# Side-chain swaps in a nanobody modelled against zeste

Target, regulatory protein zeste from Bicyclus anynana (possibly a single domain): MNSTSKAAPMNKYEAMQLVRLVAASAALTTKNTNATNNKRKEEAWRTITAEFNAKTSGIPRSSSQLRLKWENLKKNARKRSARIRSGLKTGKVYFPPDEVLDKVASLLRSIQHTTPQHSIKRIERLEEEKCKARILRDNALADYLNAKKRKIDQENVEKEIVLAKLKVELENAKLENLKLRRDLNLSE

Starting binder, a 123-residue nanobody: QVQLVETGGGLVQAGGSLRLSCAASGSLFSIDMMGWFRQAPGKEREFVATIIWFGDVTYYADSVKGRFTISRDNGKNMVYLQMHSLKPEDTAIYYCAASNSFVRSDAEYYDYWGQGTQVTVSS

Predicted structure:
Amino acid sequence: MNSTSKAAPMNKYEAMQLVRLVAASAALTTKNTNATNNKRKEEAWRTITAEFNAKTSGIPRSSSQLRLKWENLKKNARKRSARIRSGLKTGKVYFPPDEVLDKVASLLRSIQHTTPQHSIKRIERLEEEKCKARILRDNALADYLNAKKRKIDQENVEKEIVLAKLKVELENAKLENLKLRRDLNLSE
Amino acid sequence: QVQLVETGGGLVQAGGSLRLSCAASGSLFSIDMMGWFRQAPGKEREFVATIIWFGDVTYYADSVKGRFTISRDNGKNMVYLQMHSLKPEDTAIYYCAASNSFVRSDAEYYDYWGQGTQVTVSS
């Protein structure tokens, strides 16, 4: 199949809506895989597909497209969780927030009743604290630089006034010189 | 910033009923779970019930299944805990809690908490 004719990639809003629809489905969040549950899961995906297409303004998507996207989101969330765990063992890693994959990871933990051995929540709190401190520092620096700029702007205005006065004085001097030359019959 | 305020606590006879309400305000768009916990004197905080904020998926502690019902009214930003067949063992301070993540009974993952409302069940 032509890869360029595949469904357009989901944007962040669409992906988040899919995650929330899956989270609200009892059939998809239950750890039971017998044949009866498979029928309930098929019905759940039909409902999710209808609601997804009603809530988004993009190209309508099929149930199979949404199921595939969900499988990929789970895969990527598990991969991200593994990278975060590995980075914590080395003691130094900033992991940029990924709102969609972090939501998927939280949902997967909720379904499995698992608590992460290295608390992702604690790391998020530490990163939030660092971000808040950086914002405060950057705001203080911005305030300092803006005040300095205003002082420089004021000094420039004062200099422009002085220059304007000097230009008038120079022109007056030129006119007086011309008048004196005319009075003494000298040539320009 | 999410604020939670519980109401509806009080004194009730064993076998009686009581309805707790939790009014939520602030930035609710990022909330995934709303729930109730309780804490009796000298005991650790105990999970009671939780609900997906934008759906009808609920989870209950075994000790309250069949007796308590959690529900929501997003139009009024309210979560309720309907309690029936109350027992002296249900006596506790009941807390409303909210989370920015999908969690069930793990209190550590609830980000916002109310101040609690006292429920006392007399024999």
């Amino acid at each position: 199949m032509n890869s360029t004719s595949k469904a357009a990639p989901m944007n962040k809003y669409e992906a988040m809506q899919l995650v929330r629809l899956v989270a609200a489905s009892a059939a998809l969040t239950t750890k039971n895989t017998n044949a009866t549950n498979n029928k309930r899961k098929e019905e759940a995906w039909r409902t999710i597909t209808a609601e997804f297409n009603a809530k988004t303004s993009g190209i309508p998507r099929s149930s199979s497209q949404l199921r595939l996207k969900w499988e990929n989101l789970k895969k990527n969330a598990r991969k991200r969780s593994a990278r975060i765990r590995s980075g914590l063992k080395t003691g130094k890693v900033y992991f940029p927030p990924d709102e969609v994959l972090d939501k998927v990871a939280s949902l997967l933990r909720s379904i499995q009743h698992t608590t992460p051995q290295h608390s992702i929540k604690r790391i998020e709190r530490l990163e939030e604290e660092k971000c808040k401190a950086r914002i405060l520092r950057d705001n203080a620096l911005a305030d300092y630089l803006n005040a300095k700029k205003r002082k420089i702007d004021q000094e420039n205005v004062e200099k422009e006034i002085v220059l304007a006065k000097l230009k008038v004085e120079l022109e007056n001097a030129k006119l007086e010189n011309l008048k004196l030359r005319r009075d003494l019959n000298l040539s320009e | 910033q999410v604020q939670l305020v519980e109401t509806g606590g009080g004194l009730v006879q064993a076998g009686g009923s009581l309805r707790l309400s939790c009014a939520a305000s602030g930035s609710l768009f990022s909330i995934d779970m709303m729930g109730w916990f309780r804490q009796a004197p000298g005991k650790e905080r105990e999970f009671v019930a939780t609900i997906i904020w934008f759906g009808d998926v609920t989870y209950y502690a075994d000790s309250v299944k069949g007796r308590f019902t959690i529900s929501r009214d997003n139009g009024k930003n309210m979560v309720y805990l309907q309690m029936h067949s109350l027992k002296p063992e249900d006596t506790a301070i009941y807390y409303c809690a909210a989370s920015n993540s999908f969690v069930r009974s793990d209190a550590e993952y609830y980000d916002y908490w109310g101040q609690g409302t006292q429920v006392t069940v007399s024999s």

The site is largely helical, combining small and nonpolar target residues (A23, A24, A26, L107) with basic ones (R20, K103, K121). At the outset, the binder's CDR1 meets target R20 and K103, CDR2 lies over the alanines, and CDR3 reaches from K103 past the loop residue H113 to K121. Numbering is sequential along each chain and follows no antibody scheme.

All structures and binding changes here are computed predictions, not measurements. Each mutant is built on and compared with the reference, meaning the best design up to that point.

## Around the target's alanine patch and K121

The first mutant is I52→V + D111→N. Binder I52, in CDR2, grazes target A23, while D111, in CDR3, forms a salt bridge with target K121. The variant is predicted to bind worse and is dropped. It cannot be placed reliably on the target, so its contacts are unknown. Valine shortens a nonpolar side chain and asparagine removes a charge, and either change could be responsible.

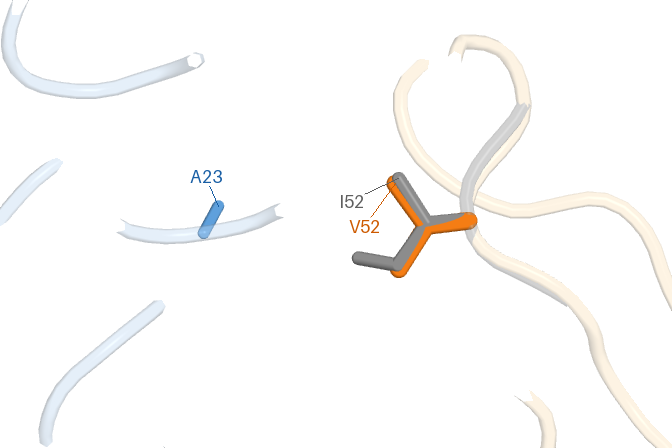
I52→V beside target A23, overlaid on the earlier pose, with the old side chain gray, the new one orange and target residues blue. Dashes in these pictures mark polar contacts in a single prediction; the discussion ignores those that don't recur across predictions.

F29→Y changes a CDR1 residue that makes a backbone hydrogen bond to target R20. Versus the reference, it is predicted to bind about equally well, and F29 stays. The tyrosine only brushes R20, and the hydrogen bond is no longer seen. The ring probably contributes little to the interface, leaving an added hydroxyl with little to do.

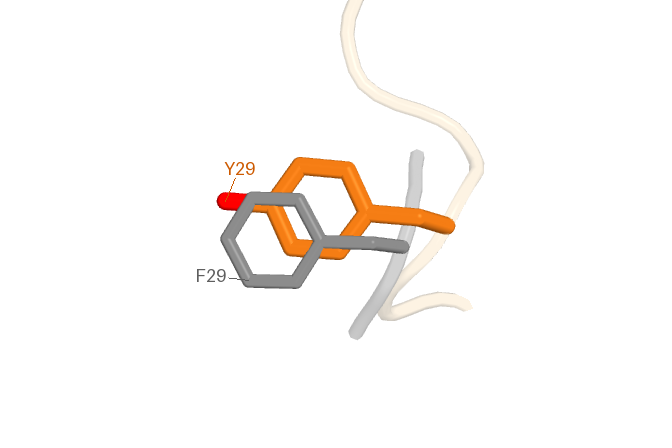
F29→Y, with no target residue near enough to be drawn.

Mutant S101→P replaces a CDR3 serine in slight contact with target S106 and K121. Predicted binding is diminished, and the serine is retained. No dependable pose emerges. Proline restricts the backbone and lacks an amide hydrogen, so it may distort the loop between binder N100 and F102, both of which hydrogen-bond to the target through backbone atoms.

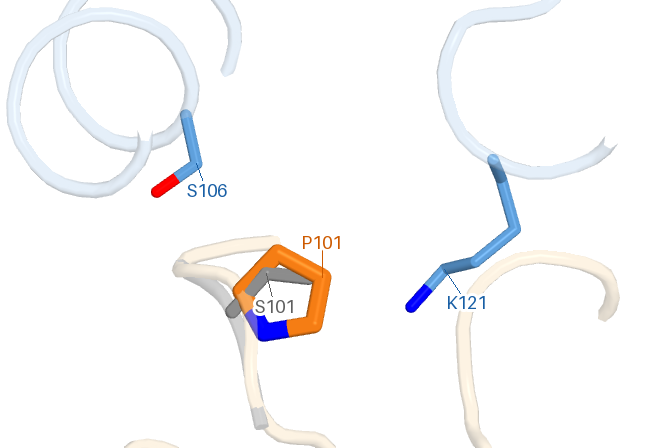
S101→P overlaid on the earlier pose, with target S106 and K121.

F54→Y alters a CDR2 ring that rests against target R20 and A24. This variant is expected to bind better and becomes the reference. Y54 keeps the same partners. Elsewhere, binder R104 gains packing against target S110 and binder E108 gains a salt bridge to target R125, while binder Y109 leaves target P116. A ring with a polar tip may suit a spot shared by an alanine and an arginine, although no new bond from the hydroxyl explains the gain.

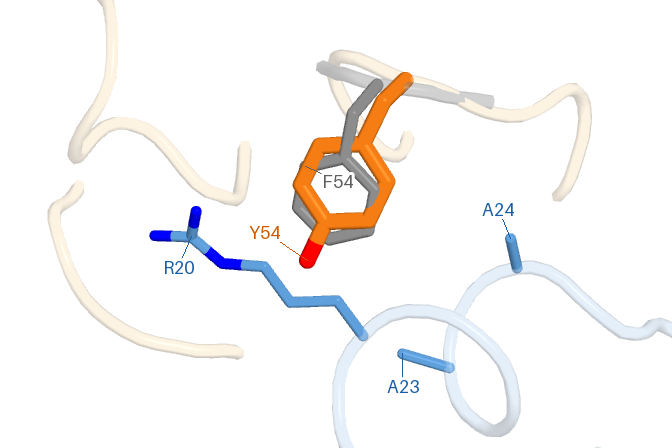
F54→Y with target R20, A23 and A24.

In V57→L + D111→E, the CDR2 valine sits against target A24 and A26, and the CDR3 aspartate pairs with target K121. Relative to the reference, predicted binding is far worse, and neither swap is kept. The complex cannot be modelled with confidence. Both swaps preserve chemical character but add length, which could crowd the alanines or misplace the carboxylate. Their effects cannot be separated.

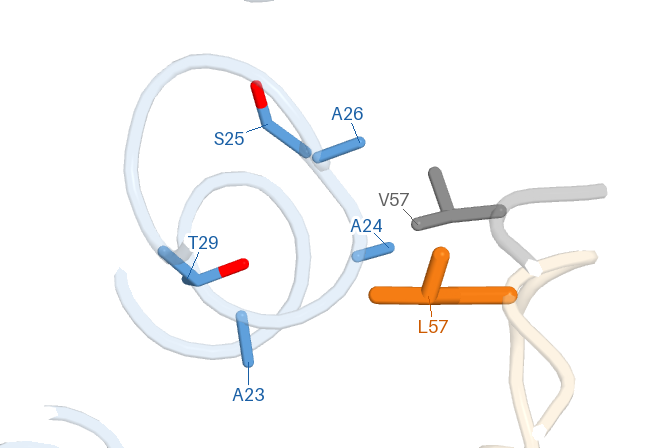
V57→L with target A23, A24, S25, A26 and T29.

## Around target R20 and K103

Mutant D32→E lengthens a CDR1 acid that forms salt bridges with target R20 and K103 and also lies against K103. Computed binding falls sharply, so D32 stays. The mutant has no reliable pose. Because the charge is unchanged, the result suggests that reach matters: an extra methylene may carry the carboxylate past the point where it can serve both basic residues.

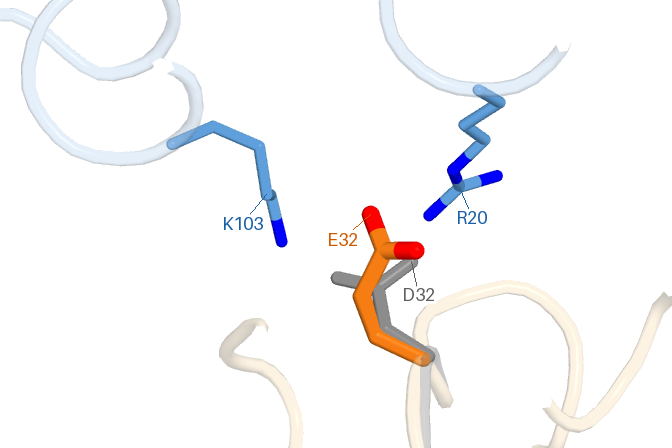
D32→E overlaid on the earlier pose, with target R20 and K103.

F29→L + Y54→L removes aromatic rings from CDR1 and CDR2. Binder F29 has the backbone hydrogen bond to target R20, and Y54 covers target R20 and A24. The variant is predicted to bind far worse and is set aside. Its placement is uncertain. Leucine lacks the flat face that can lie along an arginine, which makes position 54 a plausible cause, but neither swap is tested alone.

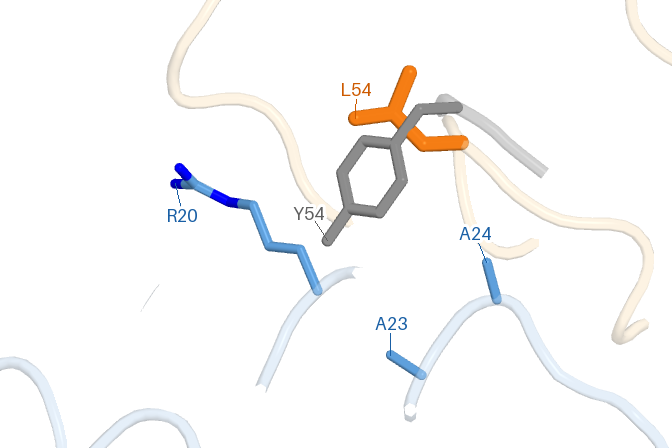
Y54→L with target R20, A23 and A24.

D32→Q + E108→Q neutralizes two binder acids. D32 pairs with target R20 and K103, while E108, in CDR3, lies against target R122 and R125 and forms salt bridges with them. Compared with the reference, the mutant is expected to bind much more weakly, and it is discarded. No trustworthy pose is found. Glutamine at 32 adds length, as glutamate does, and also loses the charge. That alone could account for the drop, so little can be inferred about position 108.

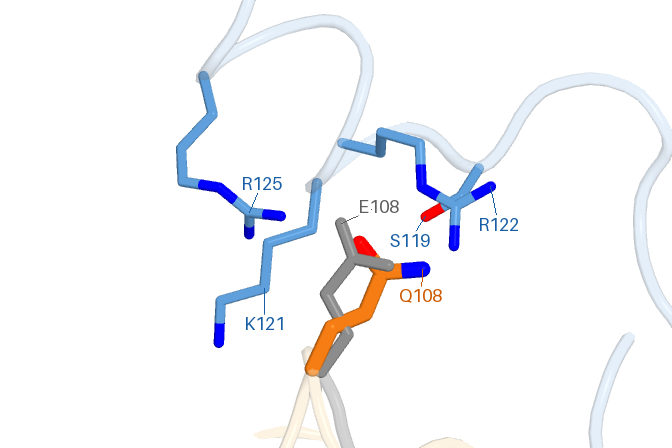
E108→Q overlaid on the earlier pose, with target S119, K121, R122 and R125.

## CDR3 and the adjoining edge of CDR2

Mutant F102→H + V103→E changes neighbouring CDR3 residues. Binder F102 nestles among target A23, K103, S106 and L107 and makes a backbone hydrogen bond to S106, whereas binder V103 just reaches target S110. Predicted binding is greatly diminished, and both swaps are rejected. The model cannot settle on a pose. A smaller, polar histidine may fill the phenylalanine's partly nonpolar niche poorly, though the glutamate could also contribute.

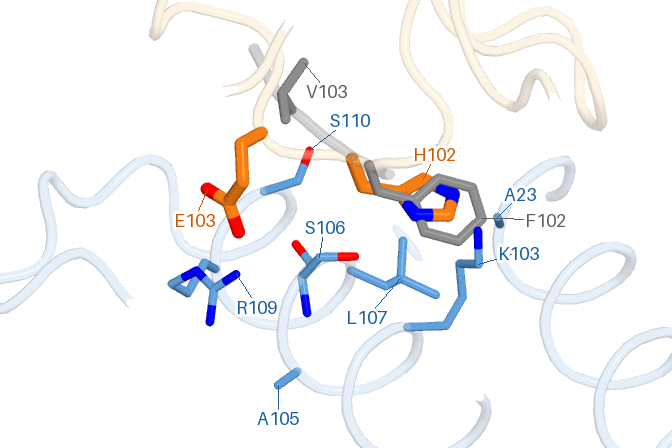
F102→H + V103→E overlaid on the earlier pose, with target A23, K103, S106, L107, R109 and S110 among the residues drawn.

In S30→A + R104→S, the CDR1 serine lightly touches target R20 and K103. The CDR3 arginine lies against target S110 and H113, hydrogen-bonding to the backbone of S110 and to H113. The variant is predicted to bind far worse and is not carried forward. Its contacts cannot be assigned reliably. Serine is too short to stand in for arginine, making R104→S the likelier cause, although S30→A is not excluded.

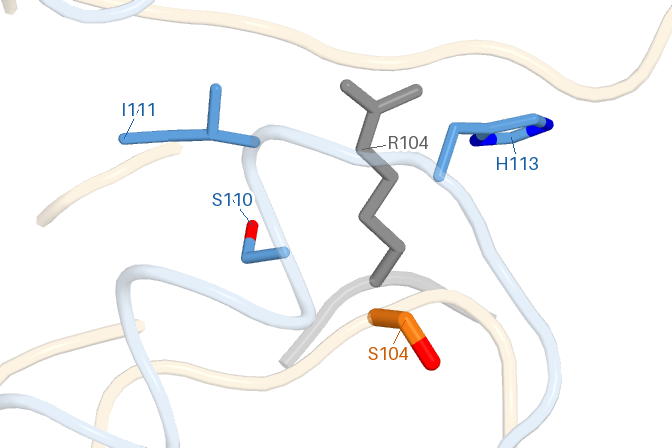
R104→S overlaid on the earlier pose, with target S110, I111 and H113.

S101→W + E108→L puts two hydrophobic residues into CDR3. In the reference, S101 skims target K103 and S106, and E108 forms its salt bridges with target R122 and R125. Against that design, the mutant is predicted to bind better, and it takes over as the reference.

W101 now spreads over target D102, K103 and S106. L108 still lies against both arginines without the salt bridges, and binder Y109 returns to target P116. The indole may cover surface that serine leaves open, without proline's backbone restriction, while leucine can rest on the arginines' aliphatic stems. Neither swap can be credited alone, but the acid at 108 appears dispensable in this combination.

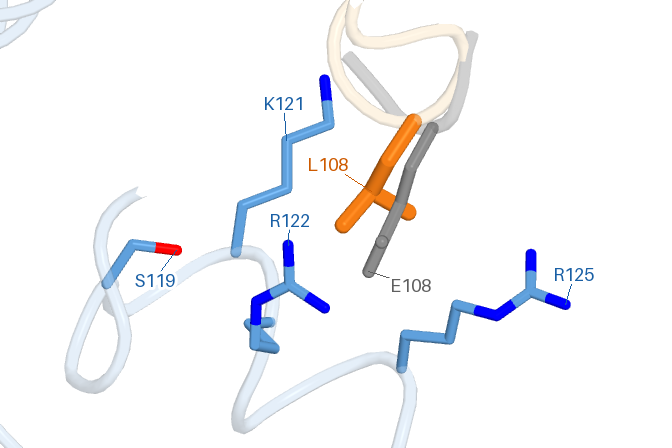
E108→L with target S119, K121, R122 and R125.

Mutant Y59→R replaces a CDR2 tyrosine in marginal contact with target T29 and S110. Modelled binding is much reduced, and Y59 remains. No convincing pose is obtained, and the sparse original contacts do not explain so large an effect. The ring may support the binder's own loops, or added positive charge may be unwelcome at an already basic site.

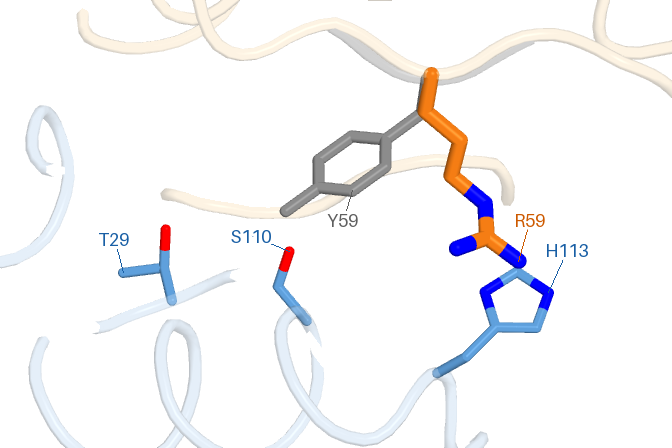
Y59→R overlaid on the earlier pose, with target T29, S110 and H113.

## CDR3 along the target's A23 and K103–K121 surface

R104→Y changes the binder arginine by itself. In the current reference it hydrogen-bonds to the backbone of target S110 and I111, and both bonds to and lies against target H113. The variant is expected to bind far worse and is dropped. Y104 still touches H113 but makes none of those hydrogen bonds. Binder Y59 gains packing with target S110, and binder Y109 loses target P116. Bulk is apparently insufficient: the position seems to need arginine's long-reaching hydrogen-bond donors, which serine also lacks.

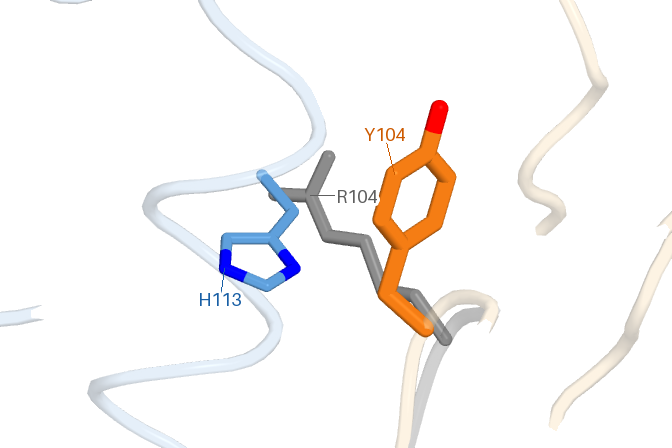
R104→Y with target H113, the old binder overlaid on the new pose.

F102→Y adds a hydroxyl to the binder ring now surrounded by target V19, R20, A23, K103, S106 and L107. Versus the reference, predicted binding is worse, so phenylalanine is kept. Y102 retains the backbone hydrogen bond to S106 and much of the packing, but loses R20 and K103. The niche probably has little room for a polar tip, in keeping with the histidine-containing mutant. The swap that helps the prediction at position 54 thus hurts it here.

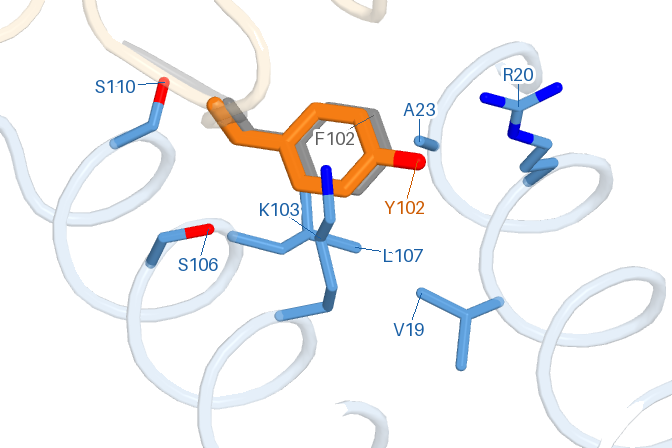
F102→Y with target V19, R20, A23, K103, S106, L107 and S110.

Mutant Y109→R replaces a binder ring that lies against target P116, S119 and K121 and hydrogen-bonds to S119. Computed binding is diminished, and the tyrosine stays. The new arginine forms a salt bridge with target E129 but comes close to the target's own R109, a like charge. Binder D111 also loses its salt bridge to target K121, binder L108 leaves target R122, and binder R104 loses its bond to the target I111 backbone. Repulsion and lost contacts likely outweigh the new ion pair.

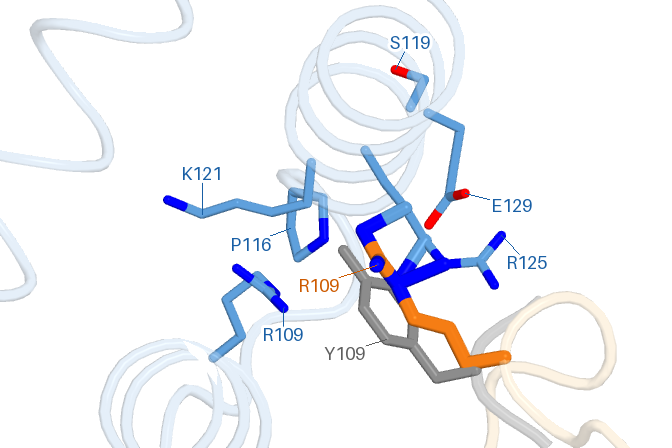
Binder Y109→R with target R109, P116, S119, K121, R125 and E129.

V103→D places an acid where the binder's valine makes only glancing contact with target S110. The variant is predicted to bind better and becomes the reference. D103 forms a salt bridge with target R109 and hydrogen bonds with target S106, including one through the backbone.

Binder I52 now rests on target A23, V57 reaches target S25, and F102 adds a backbone hydrogen bond to target S110. The contacts of binder R104 with target I111, L108 with R125, and Y109 with P116 are lost. A short acid seems to suit the adjacent serine and arginine. The earlier glutamate here came with F102→H, so it does not show whether a longer acid could serve.

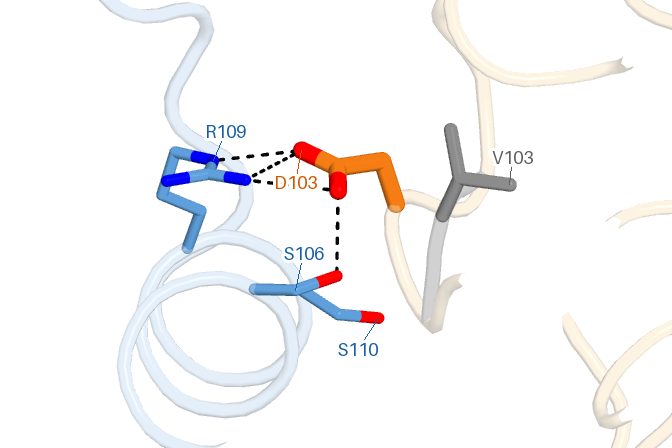
Binder V103→D with target S106, R109 and S110.

## The resulting complex

The best design overall carries F54→Y + S101→W + V103→D + E108→L. It is predicted to bind far better than the starting nanobody, and its interface is modelled with confidence.

Final binder: QVQLVETGGGLVQAGGSLRLSCAASGSLFSIDMMGWFRQAPGKEREFVATIIWYGDVTYYADSVKGRFTISRDNGKNMVYLQMHSLKPEDTAIYYCAASNWFDRSDALYYDYWGQGTQVTVSS

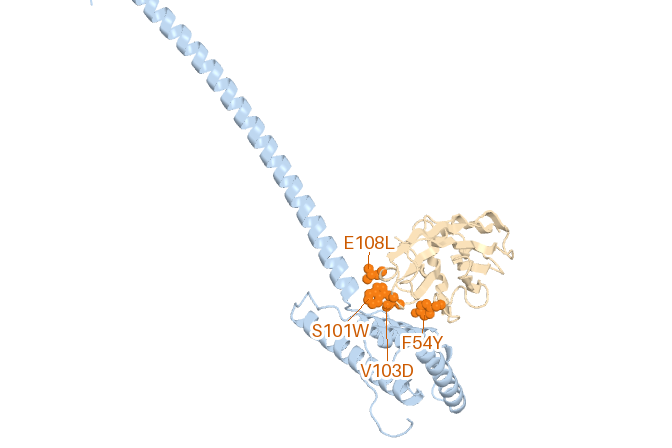
The whole final complex, with the target pale blue, the binder pale orange and side chains that differ from the start as orange spheres.

## What this target wants from a binder

The predictions favor short acids facing the target's basic residues: binder D32 between target R20 and K103, and binder D103 beside target R109 and S106. They favor phenylalanine at binder 102, against target V19, A23 and L107, and arginine at 104, reaching the target S110 backbone and H113. Tyrosine suits binder 54, over target R20 and A24, and binder 109, against target K121. W101, over target D102, K103 and S106, and L108, finally beside K121, are supported as a pair. Binder I52 and V57 cover the alanine patch and, like D111, are best retained, although they are changed only in double mutants.

The predictions disfavor a longer side chain at binder 32, proline at 101, a polar ring at 102, loss of the arginine at 104, and new arginines at 59 or 109. Even conservative swaps can be costly in these models, so length and shape deserve as much attention as charge.